The site poses a mixed chemical problem: a binder has to cover aliphatic and aromatic side chains on a largely helical surface while accommodating the acidic and basic groups among them. The target is a DOD-type homing endonuclease domain-containing protein from Pyrobaculum.

Target sequence: MRDARERLNRLIGFLVGDGFYYMKRSRKNYLVGFVQSSKRREILEVYKSLLSIIFNRKSIEERAPNNVVKVYIYSKDAYYFFKEIKDDSAKYFRQLPPEEKIKFLGGFTDAEGTVKRDRIILYNANRDLLIEIQEFLKTLGVRSTLHYHHGAYELHIWEKRSREIIMALCKNYSSKISSLFS

Starting minibinder, 73 residues: MATLDEWEIRIEATQLRFVMRMFANEKGIKNADKKARKLFKKTYKAIKKNPDGTKALEKAAEEFYKEIKKELK

In silico complex, binder last:
Amino acid sequence: MRDARERLNRLIGFLVGDGFYYMKRSRKNYLVGFVQSSKRREILEVYKSLLSIIFNRKSIEERAPNNVVKVYIYSKDAYYFFKEIKDDSAKYFRQLPPEEKIKFLGGFTDAEGTVKRDRIILYNANRDLLIEIQEFLKTLGVRSTLHYHHGAYELHIWEKRSREIIMALCKNYSSKISSLFS
Amino acid sequence: MATLDEWEIRIEATQLRFVMRMFANEKGIKNADKKARKLFKKTYKAIKKNPDGTKALEKAAEEFYKEIKKELK
């Protein structure tokens, strides 16, 4: 049961970053999915699988120009669930137990993170979410700075000790982070 | 003392439904979705009556796990 909940919050973190939801009102079709680079094969396979397993639906993969892939499911339940979370993702993150915040961060990093040996940066338009993430990271001894550039916020984790802490905690919940240990 | 608002109740009960369905599907239990929806309805009502939503969620998870164990053959 803990393993199943861990996969849920990893998926939610990813969808909060790169996810979309859509409803065709005239036909009452409900979609939930994400957009990702076709070059990120592992991320595509992980989150396509999680989307299908968690929401109990067959995923559809569509190619788009410029090496982009759109992956989605038809599900009314998934649509309203994700919409509720997206409407206040800062509150969703805040109410998670710490161990579940780590799984969320793993997925969120896969969607919105630049992860390199010398820097970790999390991007998002939602300032309140990044503040909640920053406050949580602070409780773990992870220092970060929040910046604003061109309509998006950036949470920078520049300190080596801070990067090592977050990498160790999220190793099993982020494909980008786990790839640094290969 | 912590009281769940209506948003929190919907989110927590729905999360439990998805987690339990996934667990049941992994175990090969038939009608996993129907069983999980029944749990959702029961849990949602229980959480609304009980300010300590965490205890209600834990009890619902225990009941579902027992049902799954009965189905394993």

All structures are predicted, and each outcome comes from comparing computed interfaces, not from measurement. The binder meets the target mainly through its first helix. Each variant is judged against the reference, the best design so far.

The first variant combines E8K, I11V and A61L. After these replacements, predicted affinity is much lower. In the reference, binder E8 lies against target K91, binder I11 against target F81, I85 and Y92, and binder A61 grazes target M1. The variant has no reliable placement. Lysine may repel K91 and valine may underfill the hydrophobic patch, but the effects cannot be separated.

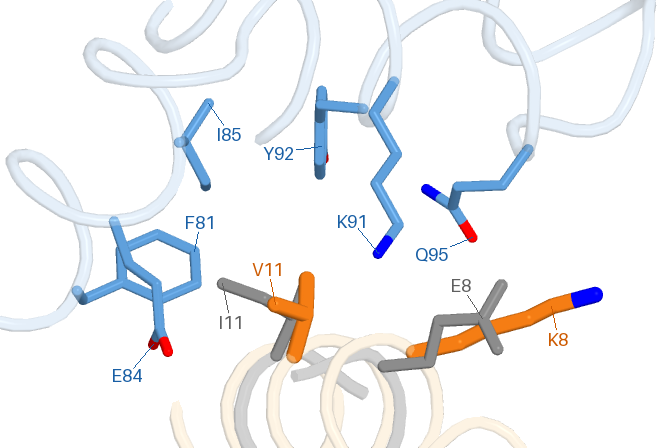
I11V and E8K near target F81, I85, K91 and Y92, with old side chains gray, new ones orange and target residues blue. In every panel, a dashed line is a polar contact in that particular model; the text follows the consensus of the predictions, so the two can differ.

On this prediction, D5Y with R21T would make binding much weaker. Binder D5 normally forms a salt bridge with target K91, while binder R21 hydrogen-bonds to the backbone of target I54 and F55. The new arrangement is uncertain, though tyrosine lacks the charge for one role and threonine probably lacks the reach for the other.

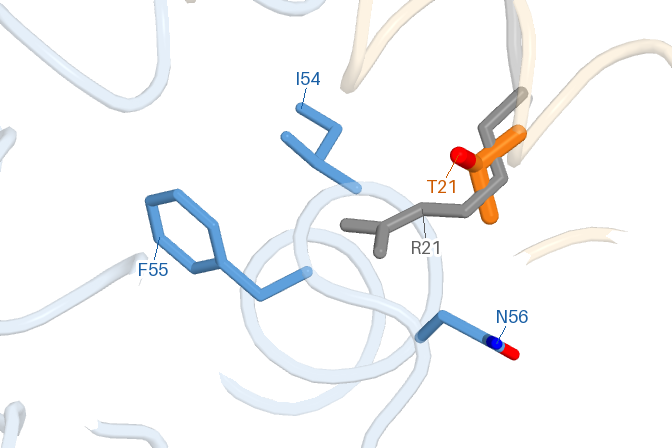
R21T beside target I54, F55 and N56.

Here R17H with A61L sharply lowers modelled binding. Binder R17 pairs with target D77 in the reference, and a shorter, mostly neutral histidine is unlikely to do the same. Leucine also adds bulk near target M1. Without a dependable complex, either replacement could be responsible.

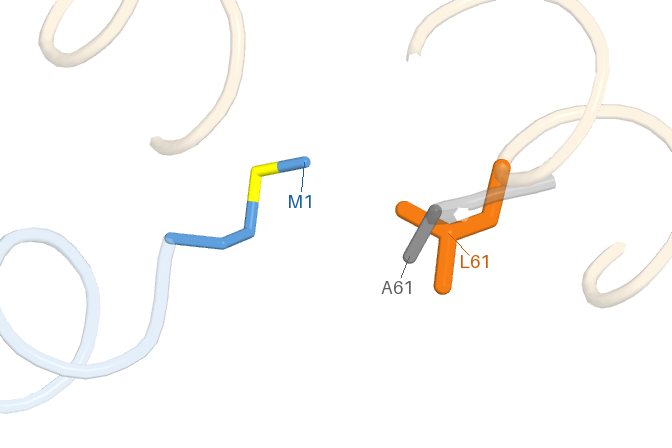
A61L beside target M1.

Carrying F18K, V19Y and N25R, the binder is predicted to interact far more weakly than the reference. Binder F18 originally rests on target F55, D77 and F81, binder V19 fits against target A4, R5 and L8, and binder N25 hydrogen-bonds to target N56. The new contacts are unresolved, but a charge among aromatic rings and crowding at position 19 are plausible costs.

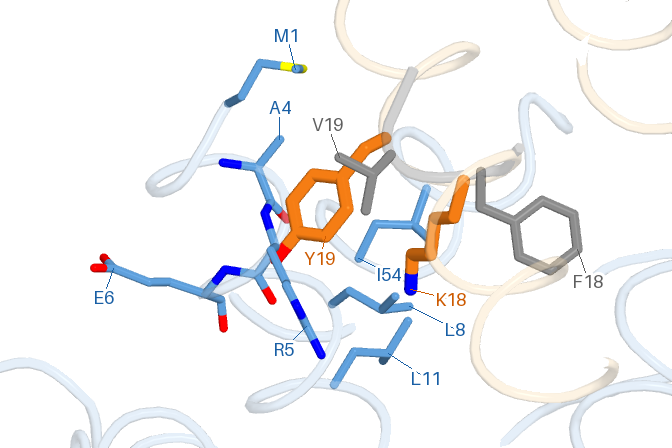
F18K and V19Y overlaid on the reference pose, near target A4, R5, L8 and I54.

After E12K and E26I, expected affinity is much lower. Binder E12 only brushes target R5 and Q95, whereas binder E26 forms a salt bridge with target R7. The variant cannot be placed with confidence. Both replacements remove negative charge near target arginines, which suggests a poorer electrostatic match.

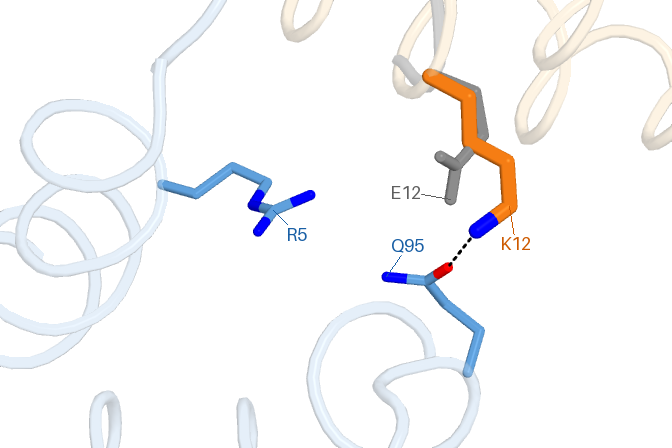
E12K beside target R5 and Q95.

As modelled, T14I with R37F would weaken binding greatly. Binder T14 sits against target F81, and binder R37 reaches from the second helix to pair with target D77. Phenylalanine cannot keep that salt bridge, and isoleucine may crowd F81, although no trustworthy pose is available to check.

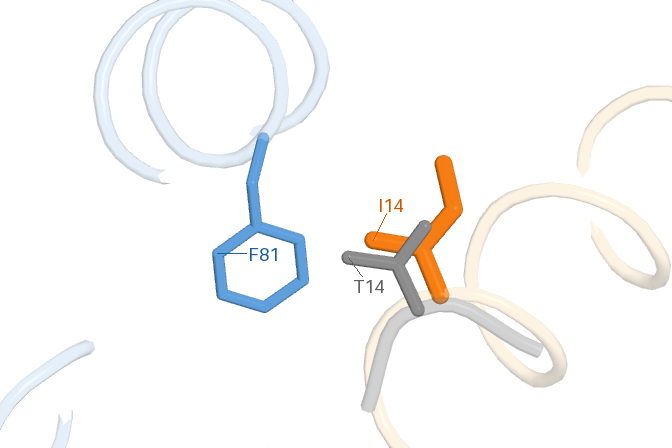
T14I beside target F81.

Here I11E, Q15S and F18Q together lower predicted binding by a wide margin. All three original side chains touch target F81, and binder Q15 also contacts target L8 and hydrogen-bonds to target Y92. The resulting geometry is uncertain. Trading two hydrophobic side chains for polar ones probably makes this patch costly to bury, and the serine's own effect is hidden.

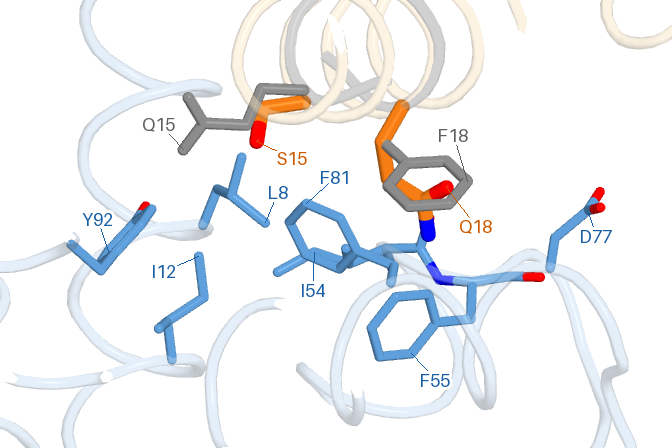
F18Q and Q15S overlaid on the reference pose, near target L8, F55, F81 and Y92.

Carrying W7F and E26Q, the binder forms a much weaker computed interaction than the reference. Binder W7 lies against target E84, K91 and Y92 and hydrogen-bonds to the E84 backbone. Phenylalanine has no ring NH to donate, and glutamine gives up the charge that pairs with target R7. Either loss could matter, but no clear binding mode emerges, and the starting design remains the reference.

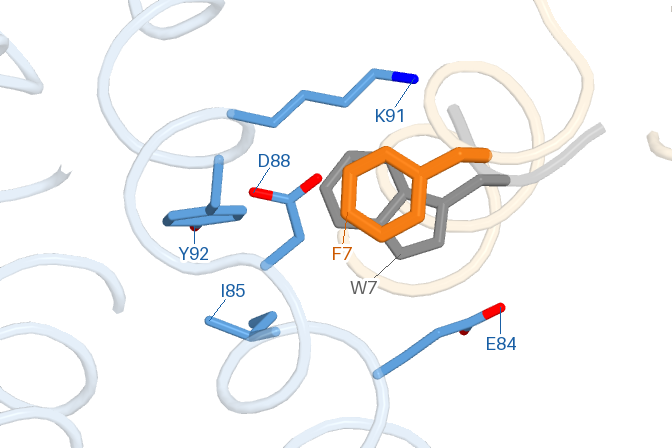
W7F beside target E84, K91 and Y92.

After M22L and F40L, predicted affinity is higher. Binder M22 contacts target A4, I53 and I54, and leucine keeps A4 and I53. Binder position 40 makes no consistent target contact with either side chain. The contacts alone do not explain the gain, which might reflect leucine's lower flexibility at position 22 or altered packing within the binder. Both replacements enter the reference.

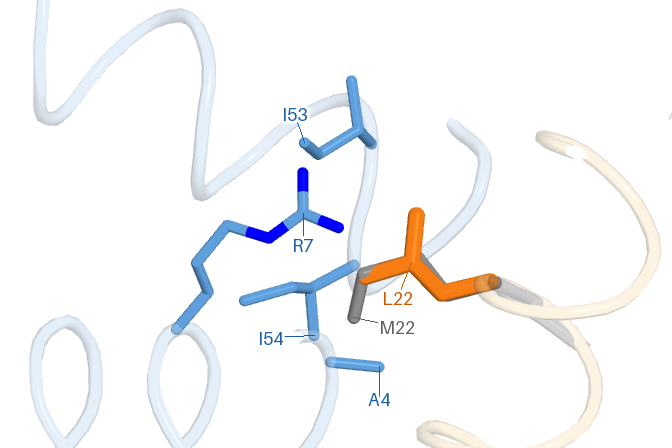
M22L beside target A4, I53 and I54.

On this prediction, R21Q with Y65V would make binding stronger. Glutamine loses the arginine's hydrogen bonds to the backbone of target I54 and F55 and only skims that region. Binder V65 touches target M1, as the tyrosine did. Meanwhile, binder D33 gains packing and a hydrogen bond with target N56, plus a salt bridge with target R57, which may outweigh the loss. Both replacements are carried forward.

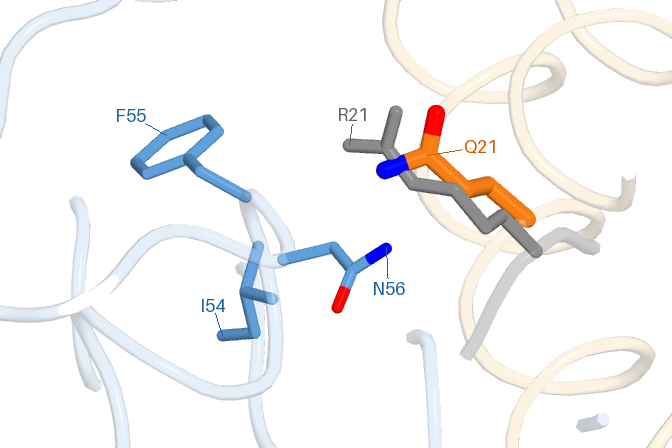
R21Q beside target I54, F55 and N56.

Here Q21R, N25I and Y44R greatly lower computed binding. Binder R21 recovers its backbone hydrogen bonds but sits close to the like charge of target R57. Binder I25 presses on target N56, which the asparagine only grazed, and binder D33 loses its packing there. Binder position 44 has no steady contact before or after. Repulsion and a nonpolar group against an amide could both contribute, and the reference is kept.

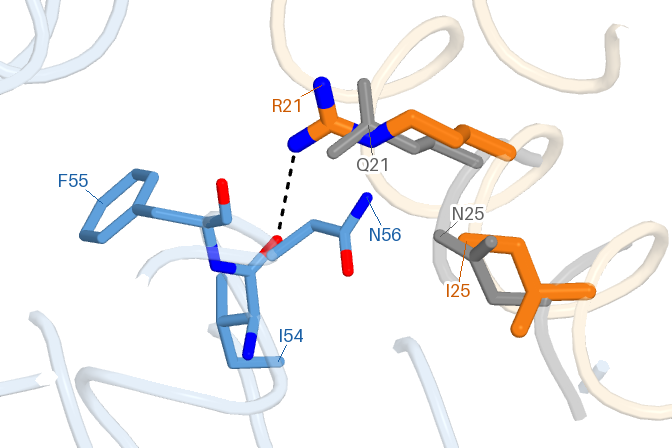
Q21R and N25I beside target I54, F55 and N56.

Carrying D5W and Q15Y, the binder is expected to hold the target far more weakly than the reference does. Tryptophan removes the acid that pairs with target K91, and tyrosine puts a rigid ring where binder Q15 fits among target L8, F81 and Y92. Lost charge pairing and crowding are reasonable guesses, since the variant's position is unreliable.

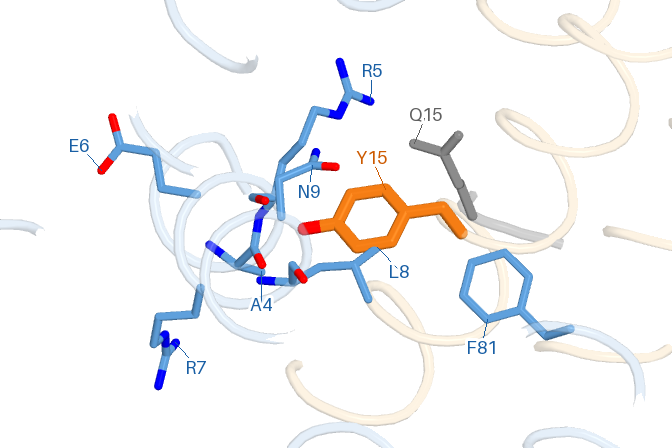
Q15Y overlaid on the reference pose, near target R5, L8, N9 and F81.

After R17F and N50D, modelled affinity is lower. The salt bridge from binder R17 to target D77 gives way to a glancing contact, while binder position 50 stays without a steady partner. Binder D33 also loses its links to target N56 and R57. New contacts from binder F18 to target A78, and from binder Q21 and N25 to target N56, apparently fail to compensate. Neither replacement is kept.

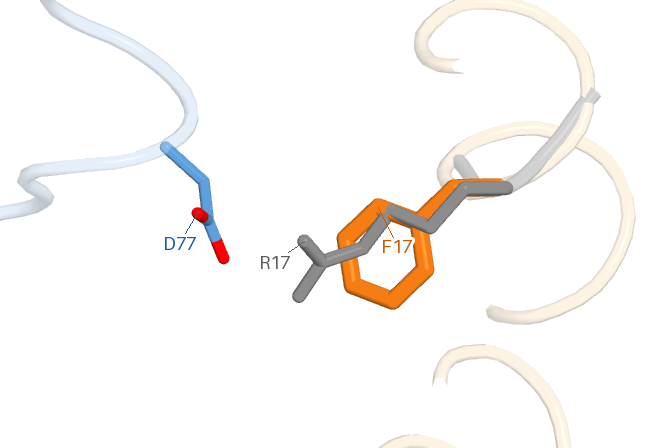
R17F beside target D77.

By this prediction, Q15S, Q21R and G53N would strengthen binding. Binder S15 keeps the contact with target F81 but releases target L8 and Y92. Binder V19 now reaches L8 and binder E12 hydrogen-bonds to target Q95, so the smaller side chain may let the helix settle differently. Binder R21 again bonds to the backbone of target I54 and F55, and binder N25 takes over from D33 in hydrogen-bonding to target N56. Binder position 53 has no consistent target contact. Both Q15S and Q21R also appear in much poorer variants, so their value seems to depend on what accompanies them. All three replacements join the reference.

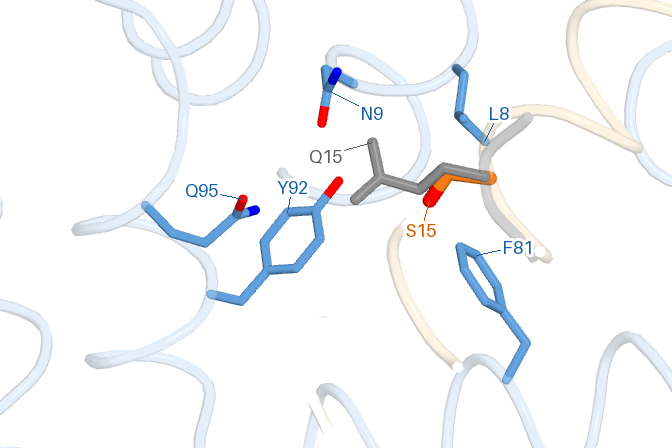
Q15S beside target L8, F81, Y92 and Q95.

Here I9L, Y44R and K55E keep predicted binding about steady. None of these binder positions contacts the target consistently, before or after, which probably explains the tolerance. This also makes Y44R a less likely cause of the earlier drop with Q21R and N25I. The reference is unchanged.

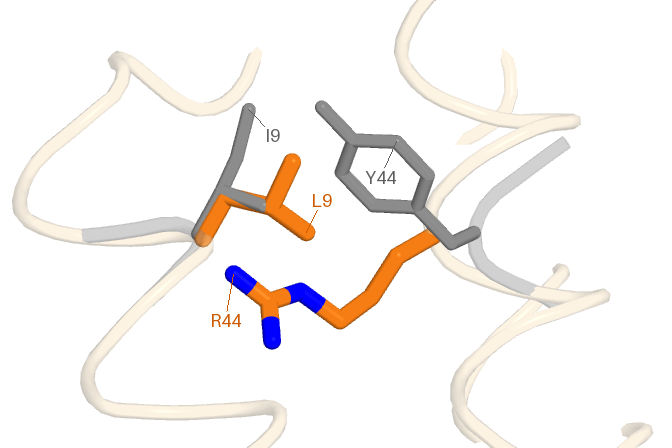
I9L and Y44R, with no target residue near enough to draw.

The best design overall carries Q15S, M22L, F40L, G53N and Y65V, with arginine restored at position 21. Its interface is confidently modelled, and its predicted binding is far better than that of the start.

Final sequence: MATLDEWEIRIEATSLRFVMRLFANEKGIKNADKKARKLLKKTYKAIKKNPDNTKALEKAAEEFVKEIKKELK

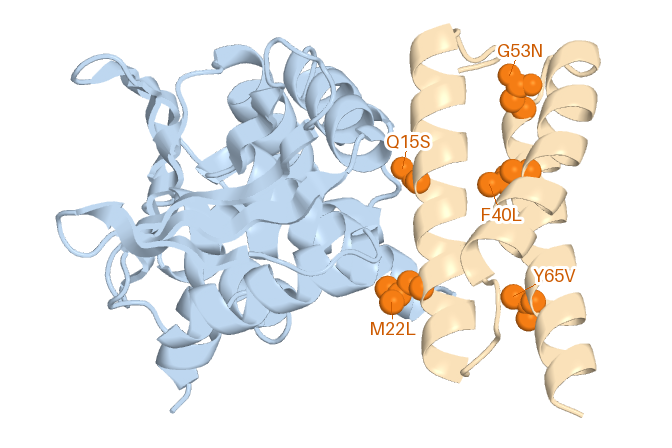
The final complex, with the target pale blue, the binder pale orange and the side chains that differ from the start as orange spheres.

The predictions favor a helix with a hydrophobic center: binder W7, I11 and F18 covering target F55, F81, I85 and Y92, and aliphatic V19 and L22 against target A4, L8 and I53. Small side chains at binder positions 14 and 15 fit beside target F81, while binder M20, F23 and V65 gather around target M1.

Around this center, they favor matched polar partners: binder D5 for target K91, binder R10 for target E84, binder R17 and R37 for target D77, and binder E26 for target R7. Near target N56, binder position 21 can hold arginine or glutamine when N25 is retained. They disfavor charge in the hydrophobic center, large rings at binder positions 15 and 19, and loss of the salt bridges. Because every variant combines replacements, these preferences are inferences from the overall pattern.